The starting design was a 63-residue minibinder that laid its β-sheet across a largely helical patch of the target, a bacterial 2-iminobutanoate/2-iminopropanoate deaminase. All structures and outcomes described here came from computed predictions of the interface, and none was measured.

Target sequence: MQRITAALAGPQPVGPYSQAVVTGHLVFTAGQIPANPHGQIPADFSDQVRQTLRNLGAVLEAAGSGLDRLVKVNAYLTDPAQLEPFNAVYRELLGHAPPARTTVCVQLWGVALEIDCVAAVREAP

Starting design: GLRRIAEDTYRYRKGDLVIVLVKLKPDNPNYSPKNKYEVFIFPGTRTLAEAKAIARELLRELQ

Computed backbone of the complex, before any changes:
């Protein structure tokens, strides 16, 4: 079992947790928020969705995986009205090969959205 | 080929390779004169290195 504490191209963890854990052929990620590696959050919600998926991709790459290897995505929104714009960006980026997904509305810690996932490690070439 | 799929979004597809390029707005914190696009790469059966090389070529075409 391998623990990925931080991804080089992704955000640092904001608490006492690994960014990802690899067990067997599966990768489990911590929740990603729309802050870039410098802590900046885009003002536009669609840009926040893209940033969050980019952060997820960076964590997955550090774990030997990628966004093309997603199995399950869990999305956490704070406002039901954001579902439509969330789905629009999600479709643009992942609609060609969508993973399983759960989306819920919950309170978060000062951010509009958070995403975690389960993915498969890449197979050796 | 490369197709525009939304106002600021382009998708390139060749076989199972998919590359999505998103034009950054100037108010996006990641925008710079040297970094006007975000790129999401789905290599398919290609290596990540091959897919990244193709993405760099696409970026040169889009400016």
């Amino acid at each position: 079992m391998q623990r990925i504490t931080a991804a080089l191209a992704g955000p640092q963890p904001v608490g006492p947790y690994s960014q990802a854990v690899v067990t067997g052929h599966l990768v489990f990620t911590a929740g990603q928020i729309p802050a870039n590696p410098h802590g900046q959050i885009p003002a536009d919600f669609s840009d926040q969705v893209r940033q969050t998926l980019r952060n997820l991709g960076a964590v997955l790459e550090a774990a030997g995986s990628g966004l093309d290897r997603l199995v399950k995505v869990n999305a956490y929104l704070t406002d039901p009205a954001q579902l439509e714009p969330f789905n629009a960006v999600y479709r643009e980026l992942l609609g060609h090969a969508p993973p399983a997904r759960t989306t819920v509305c919950v309170q978060l810690w000062g951010v509009a959205l958070e995403i975690d996932c389960v993915a498969a490690v890449r197979e050796a070439p | 080929g490369l197709r525009r799929i939304a106002e600021d979004t382009y998708r390139y597809r060749k076989g199972d390779l998919v590359i999505v390029l998103v034009k950054l707005k100037p108010d996006n914190p990641n925008y710079s004169p040297k970094n006007k696009y975000e790129v999401f790469i789905f290599p398919g059966t290609r290596t990540l290195a091959e897919a990244k090389a193709i993405a760099r070529e696409l970026l040169r075409e889009l400016q």

On the binder's fourth strand, F40 rested against target R50, L53, R54 and L93, and F42 against target L67, D68, L94 and H96. On the third strand, V18, V20 and V22 met target H96, L93 and R50, respectively. Around this center, binder T9 hydrogen-bonded to target E92, a loop running from K25 to N30 reached the target between N36 and Q51, and helix residues L48 and K52 engaged target E61. Each trial edited the binder and was compared with the current lead, initially this design.

The first trial combined P29L, E38R and G44D and ranked far worse. Loop residue P29 had lain against target Q40 and P42, strand residue E38 against R54, and G44 had grazed D68. The variant could not be placed reliably. Two edits put like charges near target R54 and D68, so repulsion was plausible, but no single cause could be assigned.

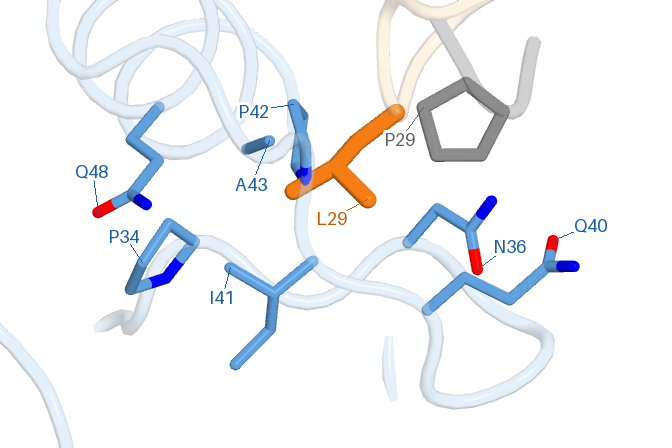
P29L, laid onto the earlier pose near target Q40 and P42, with the old side chain gray, the new one orange and target residues blue. These views use one predicted model apiece and draw its polar contacts as dashes; the text counts only contacts that most of the models share.

V18I was predicted to be tolerated, with no real change in rank, and was not kept. Isoleucine touched target H96 as valine had, its extra carbon finding no new partner.

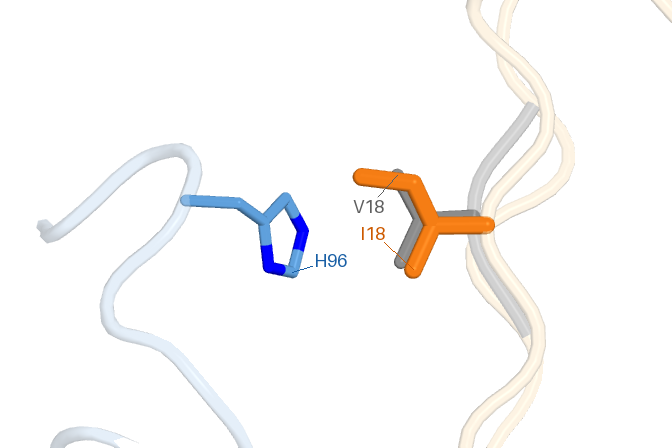
V18I beside target H96.

Together, V18I, V20K and E38D came out ahead in the prediction and became the current lead. I18 stayed against target H96. K20 preserved valine's contact with target L93 and added hydrogen bonds to H96 and the backbone of E92 and L93. The shorter acid D38 formed a salt bridge with target R54, which glutamate had only leaned on. Elsewhere, binder F40 gained target L67, while I5 lost E92 and N28 lost its hydrogen bond to D47. Since V18I alone had been neutral, the benefit probably involved one or both of the other edits.

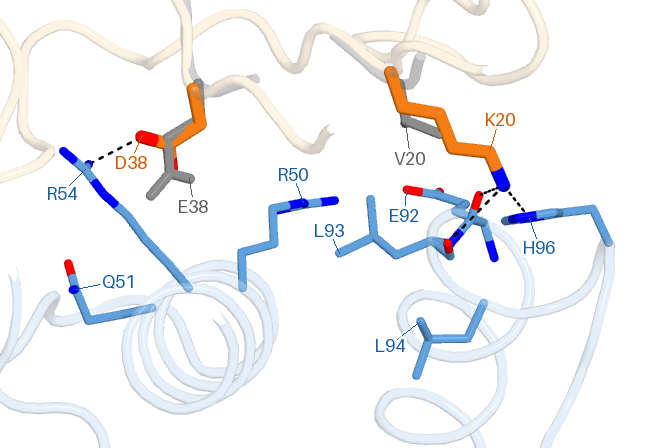
V20K and E38D with target R54, E92, L93 and H96.

F42L was predicted to be severely damaging. Phenylalanine had spanned target L67, D68, L94 and H96, and with leucine no dependable binding mode emerged. Hydrophobicity alone seemed insufficient at a site previously covered by a broad, flat ring.

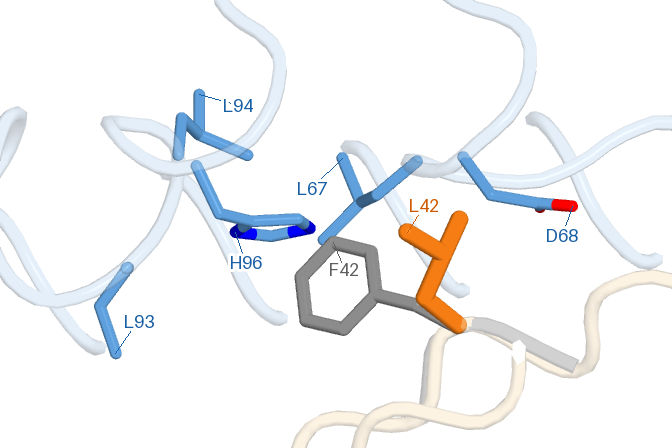
F42L laid onto the earlier pose among target L67, D68, L94 and H96.

The loop edit N28T scored below the current lead. Asparagine had brushed target P42 and D47, threonine brushed only D47, and binder D27 no longer sat near the like charge of D47. These faint changes did not explain the decline.

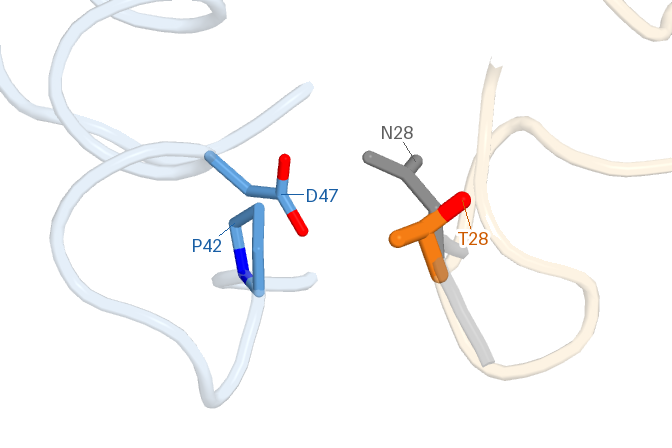
N28T near target P42 and D47.

A6L, F40Y and F42I, made together, fell far behind in the prediction. A6 had touched target E92 from the first strand, F40 had covered L53, R54, L67 and L93, and F42 had filled the adjoining site. The new complex was too uncertain to interpret. Losing the ring at position 42 may have sufficed, which left the other two edits unjudged.

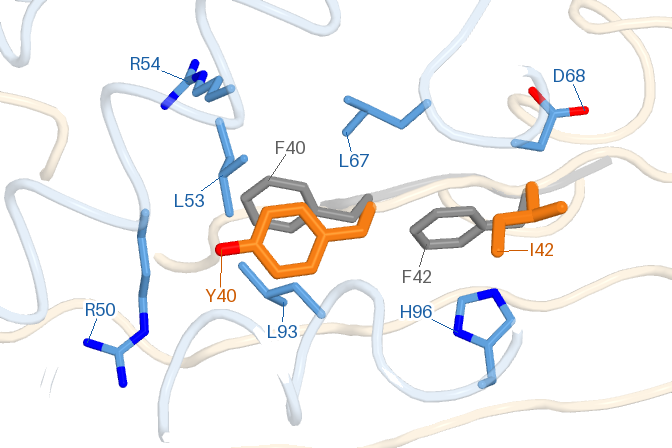
F40Y and F42I laid onto the earlier pose near target L53, R54, L67, L93 and H96.

The combination of A6Y, T9H and F42T ranked much worse. It altered two binder residues that had met target E92, including the hydrogen-bonding T9, and put a small polar group in place of the ring beside target L67 and L94. With no trustworthy placement, their effects could not be separated.

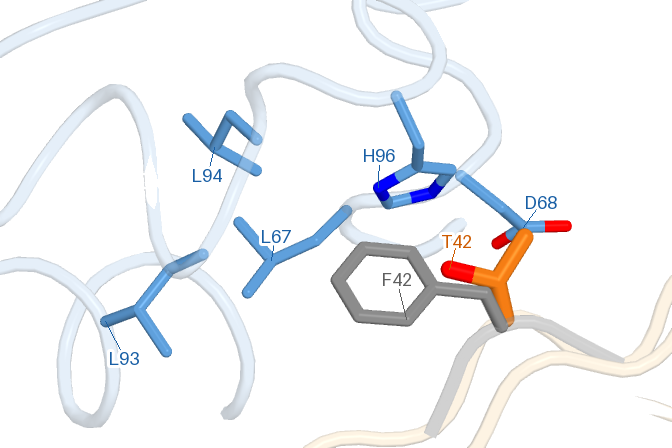
F42T laid onto the earlier pose beside target L67, D68, L94 and H96.

A trial of K20S, F42Y and L48A came out behind in the prediction. Serine lost lysine's hydrogen bonds and only skimmed target L93, and alanine no longer reached target E61. Y42 retained target L67, D68 and H96, exchanging contact with L94 for a hydrogen bond to the L93 backbone. Binder P43 also lost target D68, and K52 lost its salt bridge to E61. The variant stayed docked, but with thinner coverage.

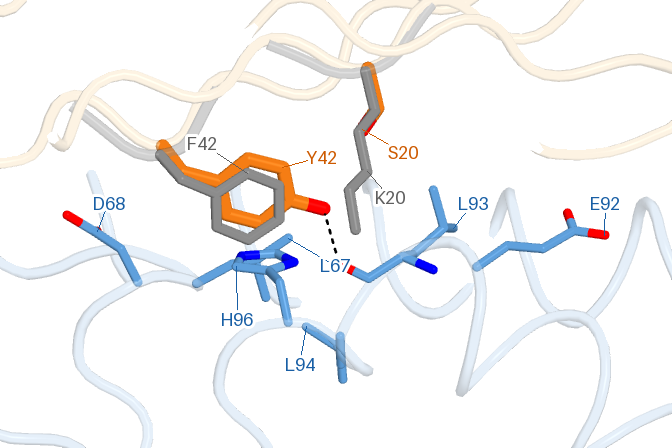
F42Y and K20S with target L67, D68, E92, L93 and H96.

K20I scored level with the current lead and was not adopted. Isoleucine kept the contact with target L93 but made none of lysine's hydrogen bonds, and binder P43 lost touch with target R122. Those hydrogen bonds therefore looked dispensable, provided that a sizeable side chain covered L93.

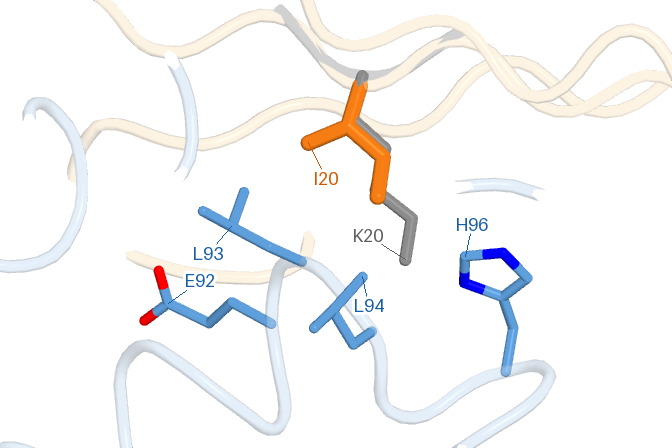
K20I beside target E92, L93 and H96.

With F40Q, the design ranked far worse. The ring had lain across target L53, L67, L93 and R54, and the glutamine variant had no credible docked arrangement. A flexible amide was presumably a poor substitute against three leucines.

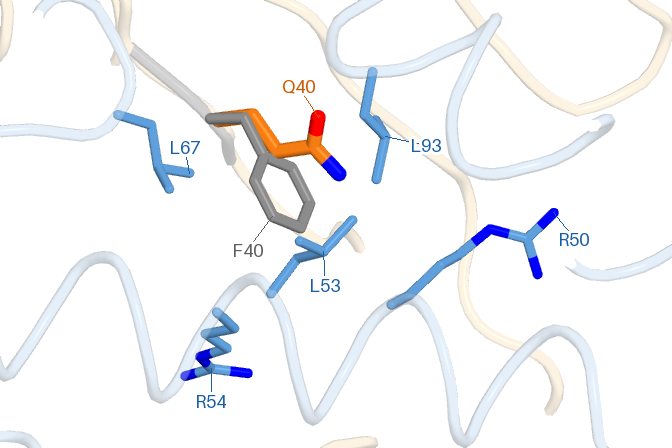
F40Q laid onto the earlier pose among target L53, R54, L67 and L93.

D8R was predicted to be advantageous and was carried forward. Aspartate in this loop had made no lasting contact, whereas arginine formed a salt bridge with target D47, despite approaching the positive R50. Binder K25 lost salt bridges to target D44 and D47, and D27 moved away from D47. The new pairing and the relief of acid–acid repulsion may have outweighed those losses.

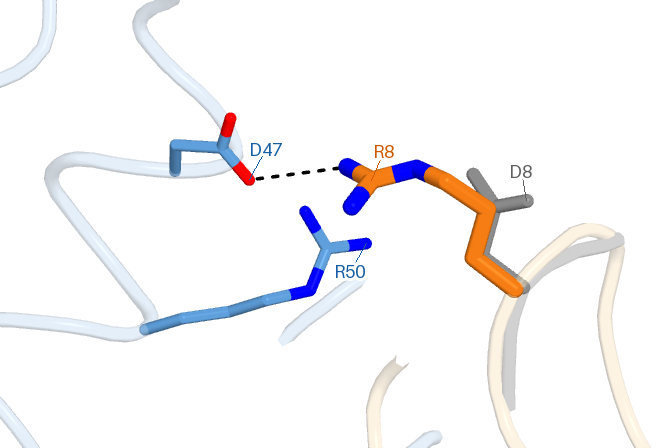
D8R with target D47 and R50.

R46Y scored far below the current lead. This loop arginine had no persistent contact with the target, yet the variant could not be docked convincingly. The contacts offered no explanation, though an effect on the binder's own conformation was possible.

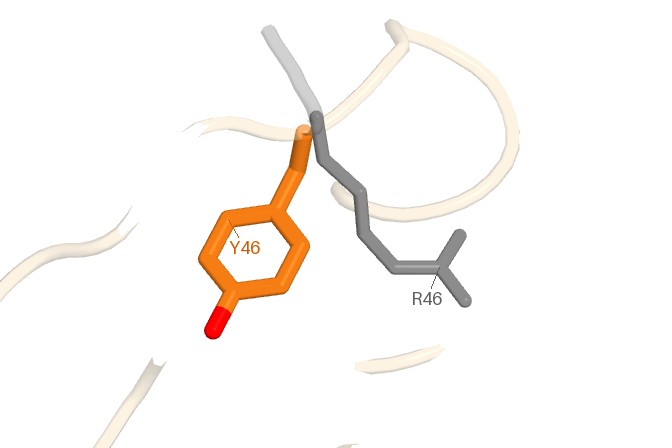
R46Y laid onto the earlier pose, with no target residue close enough to be drawn.

On its own, F42Y was predicted to be tolerated, leaving the rank about the same and the current lead in place. Tyrosine again held target L67, D68 and H96 and traded L94 for a hydrogen bond to the L93 backbone. Either ring apparently suited the site, which suggested that the earlier decline with F42Y owed more to K20S, L48A or both.

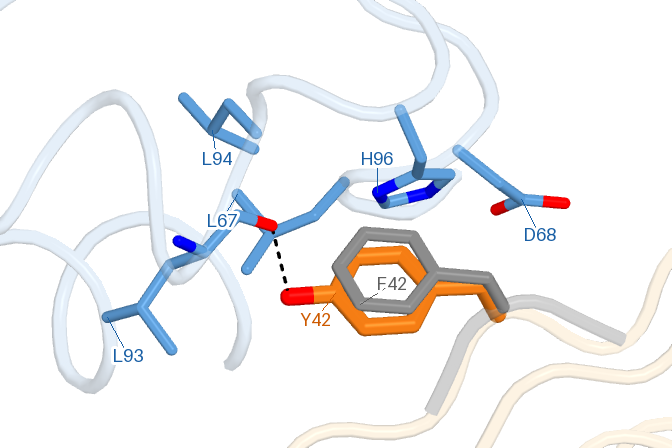
F42Y among target L67, D68, L93, L94 and H96.

The joint edits F42M, P43Q and L48F were predicted to be highly damaging. The original residues had covered the target's L67–H96 site, D68 and R122, and E61, respectively, and the variant's position was left unresolved. The result fitted a need for a ring at position 42, although methionine was not tested alone.

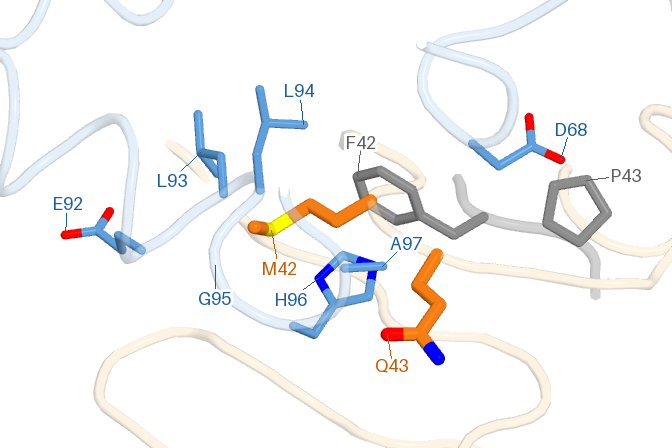
F42M and P43Q laid onto the earlier pose near target D68, L94 and H96.

P43R ranked better and became the current lead. Proline had rested against target D68 and R122; arginine formed a salt bridge with target E61 and lay along R122 despite their shared charge. The neighboring binder G44 gained backbone hydrogen bonds to D68 and R122, perhaps because removing proline freed the loop. These gains seemed to outweigh the loss of binder K52's bridge to E61 and F40's contact with L67, as well as D27's return toward target D47.

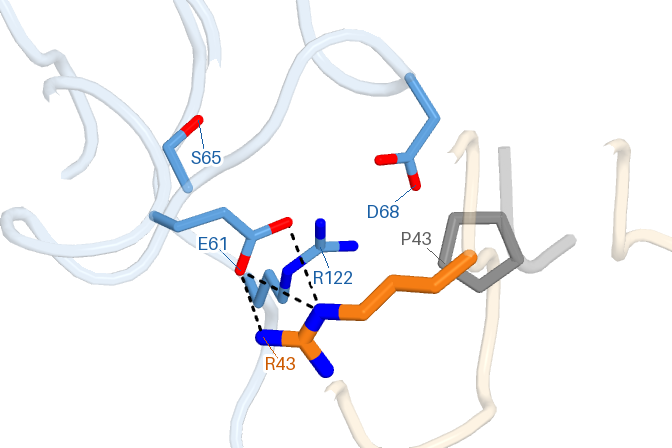
P43R with target E61, D68 and R122.

R8K came out far behind in the prediction. Lysine lost the salt bridge to target D47 while remaining near R50, and so probably incurred repulsion without compensation. Arginine's longer reach and broader charged group may have mattered, although one lost bridge did not fully account for so large a drop.

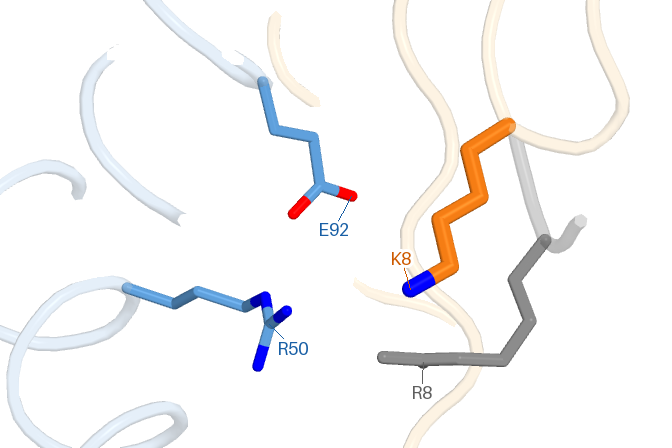
R8K near target R50 and E92, with the old binder laid onto the new pose.

F42V ranked much worse. The contacts of phenylalanine with target L67, D68, L94 and H96 gave way to an indeterminate complex, as in every variant without an aromatic residue there. Valine was probably too small to span the site.

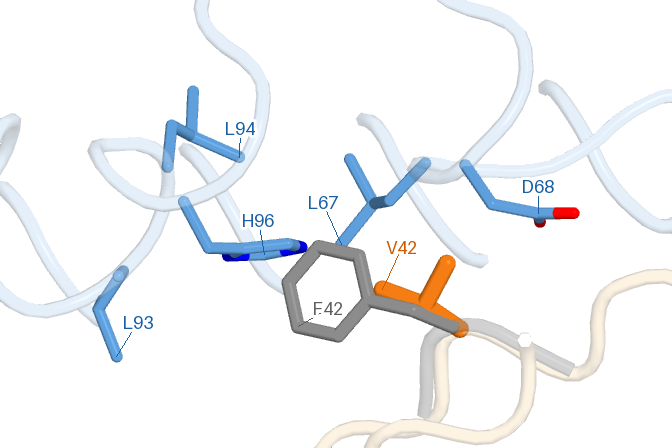
F42V laid onto the earlier pose among target L67, D68, L94 and H96.

The best design overall carried D8R, V18I, V20K, E38D and P43R. It ranked far better than the starting design, and its interface was predicted with confidence.

Final design: GLRRIAERTYRYRKGDLIIKLVKLKPDNPNYSPKNKYDVFIFRGTRTLAEAKAIARELLRELQ

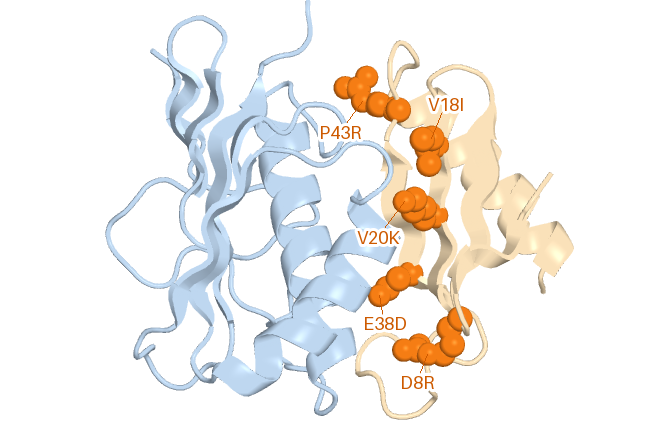
The final complex, with the target pale blue, the binder pale orange and side chains that differ from the start as orange spheres.

For this target, the predictions favored two aromatic anchors on the binder's fourth strand: phenylalanine at position 40 over target L53 and L93, and phenylalanine or tyrosine at 42 between target L67 and H96. Beside them, binder position 18 accepted valine or isoleucine against H96, and position 20 accepted lysine or isoleucine over L93. At the rim, the predictions favored arginine at 8 for target D47 and at 43 for target E61. Aspartate at 38, paired with target R54, belonged to an improved design but was never tested alone.

The predictions argued against non-aromatic residues at binder position 42, glutamine at 40 and lysine at 8, and less certainly against shrinking positions 20 and 48 together. They also favored retaining binder N28 and R46, although neither made a strong contact with the target.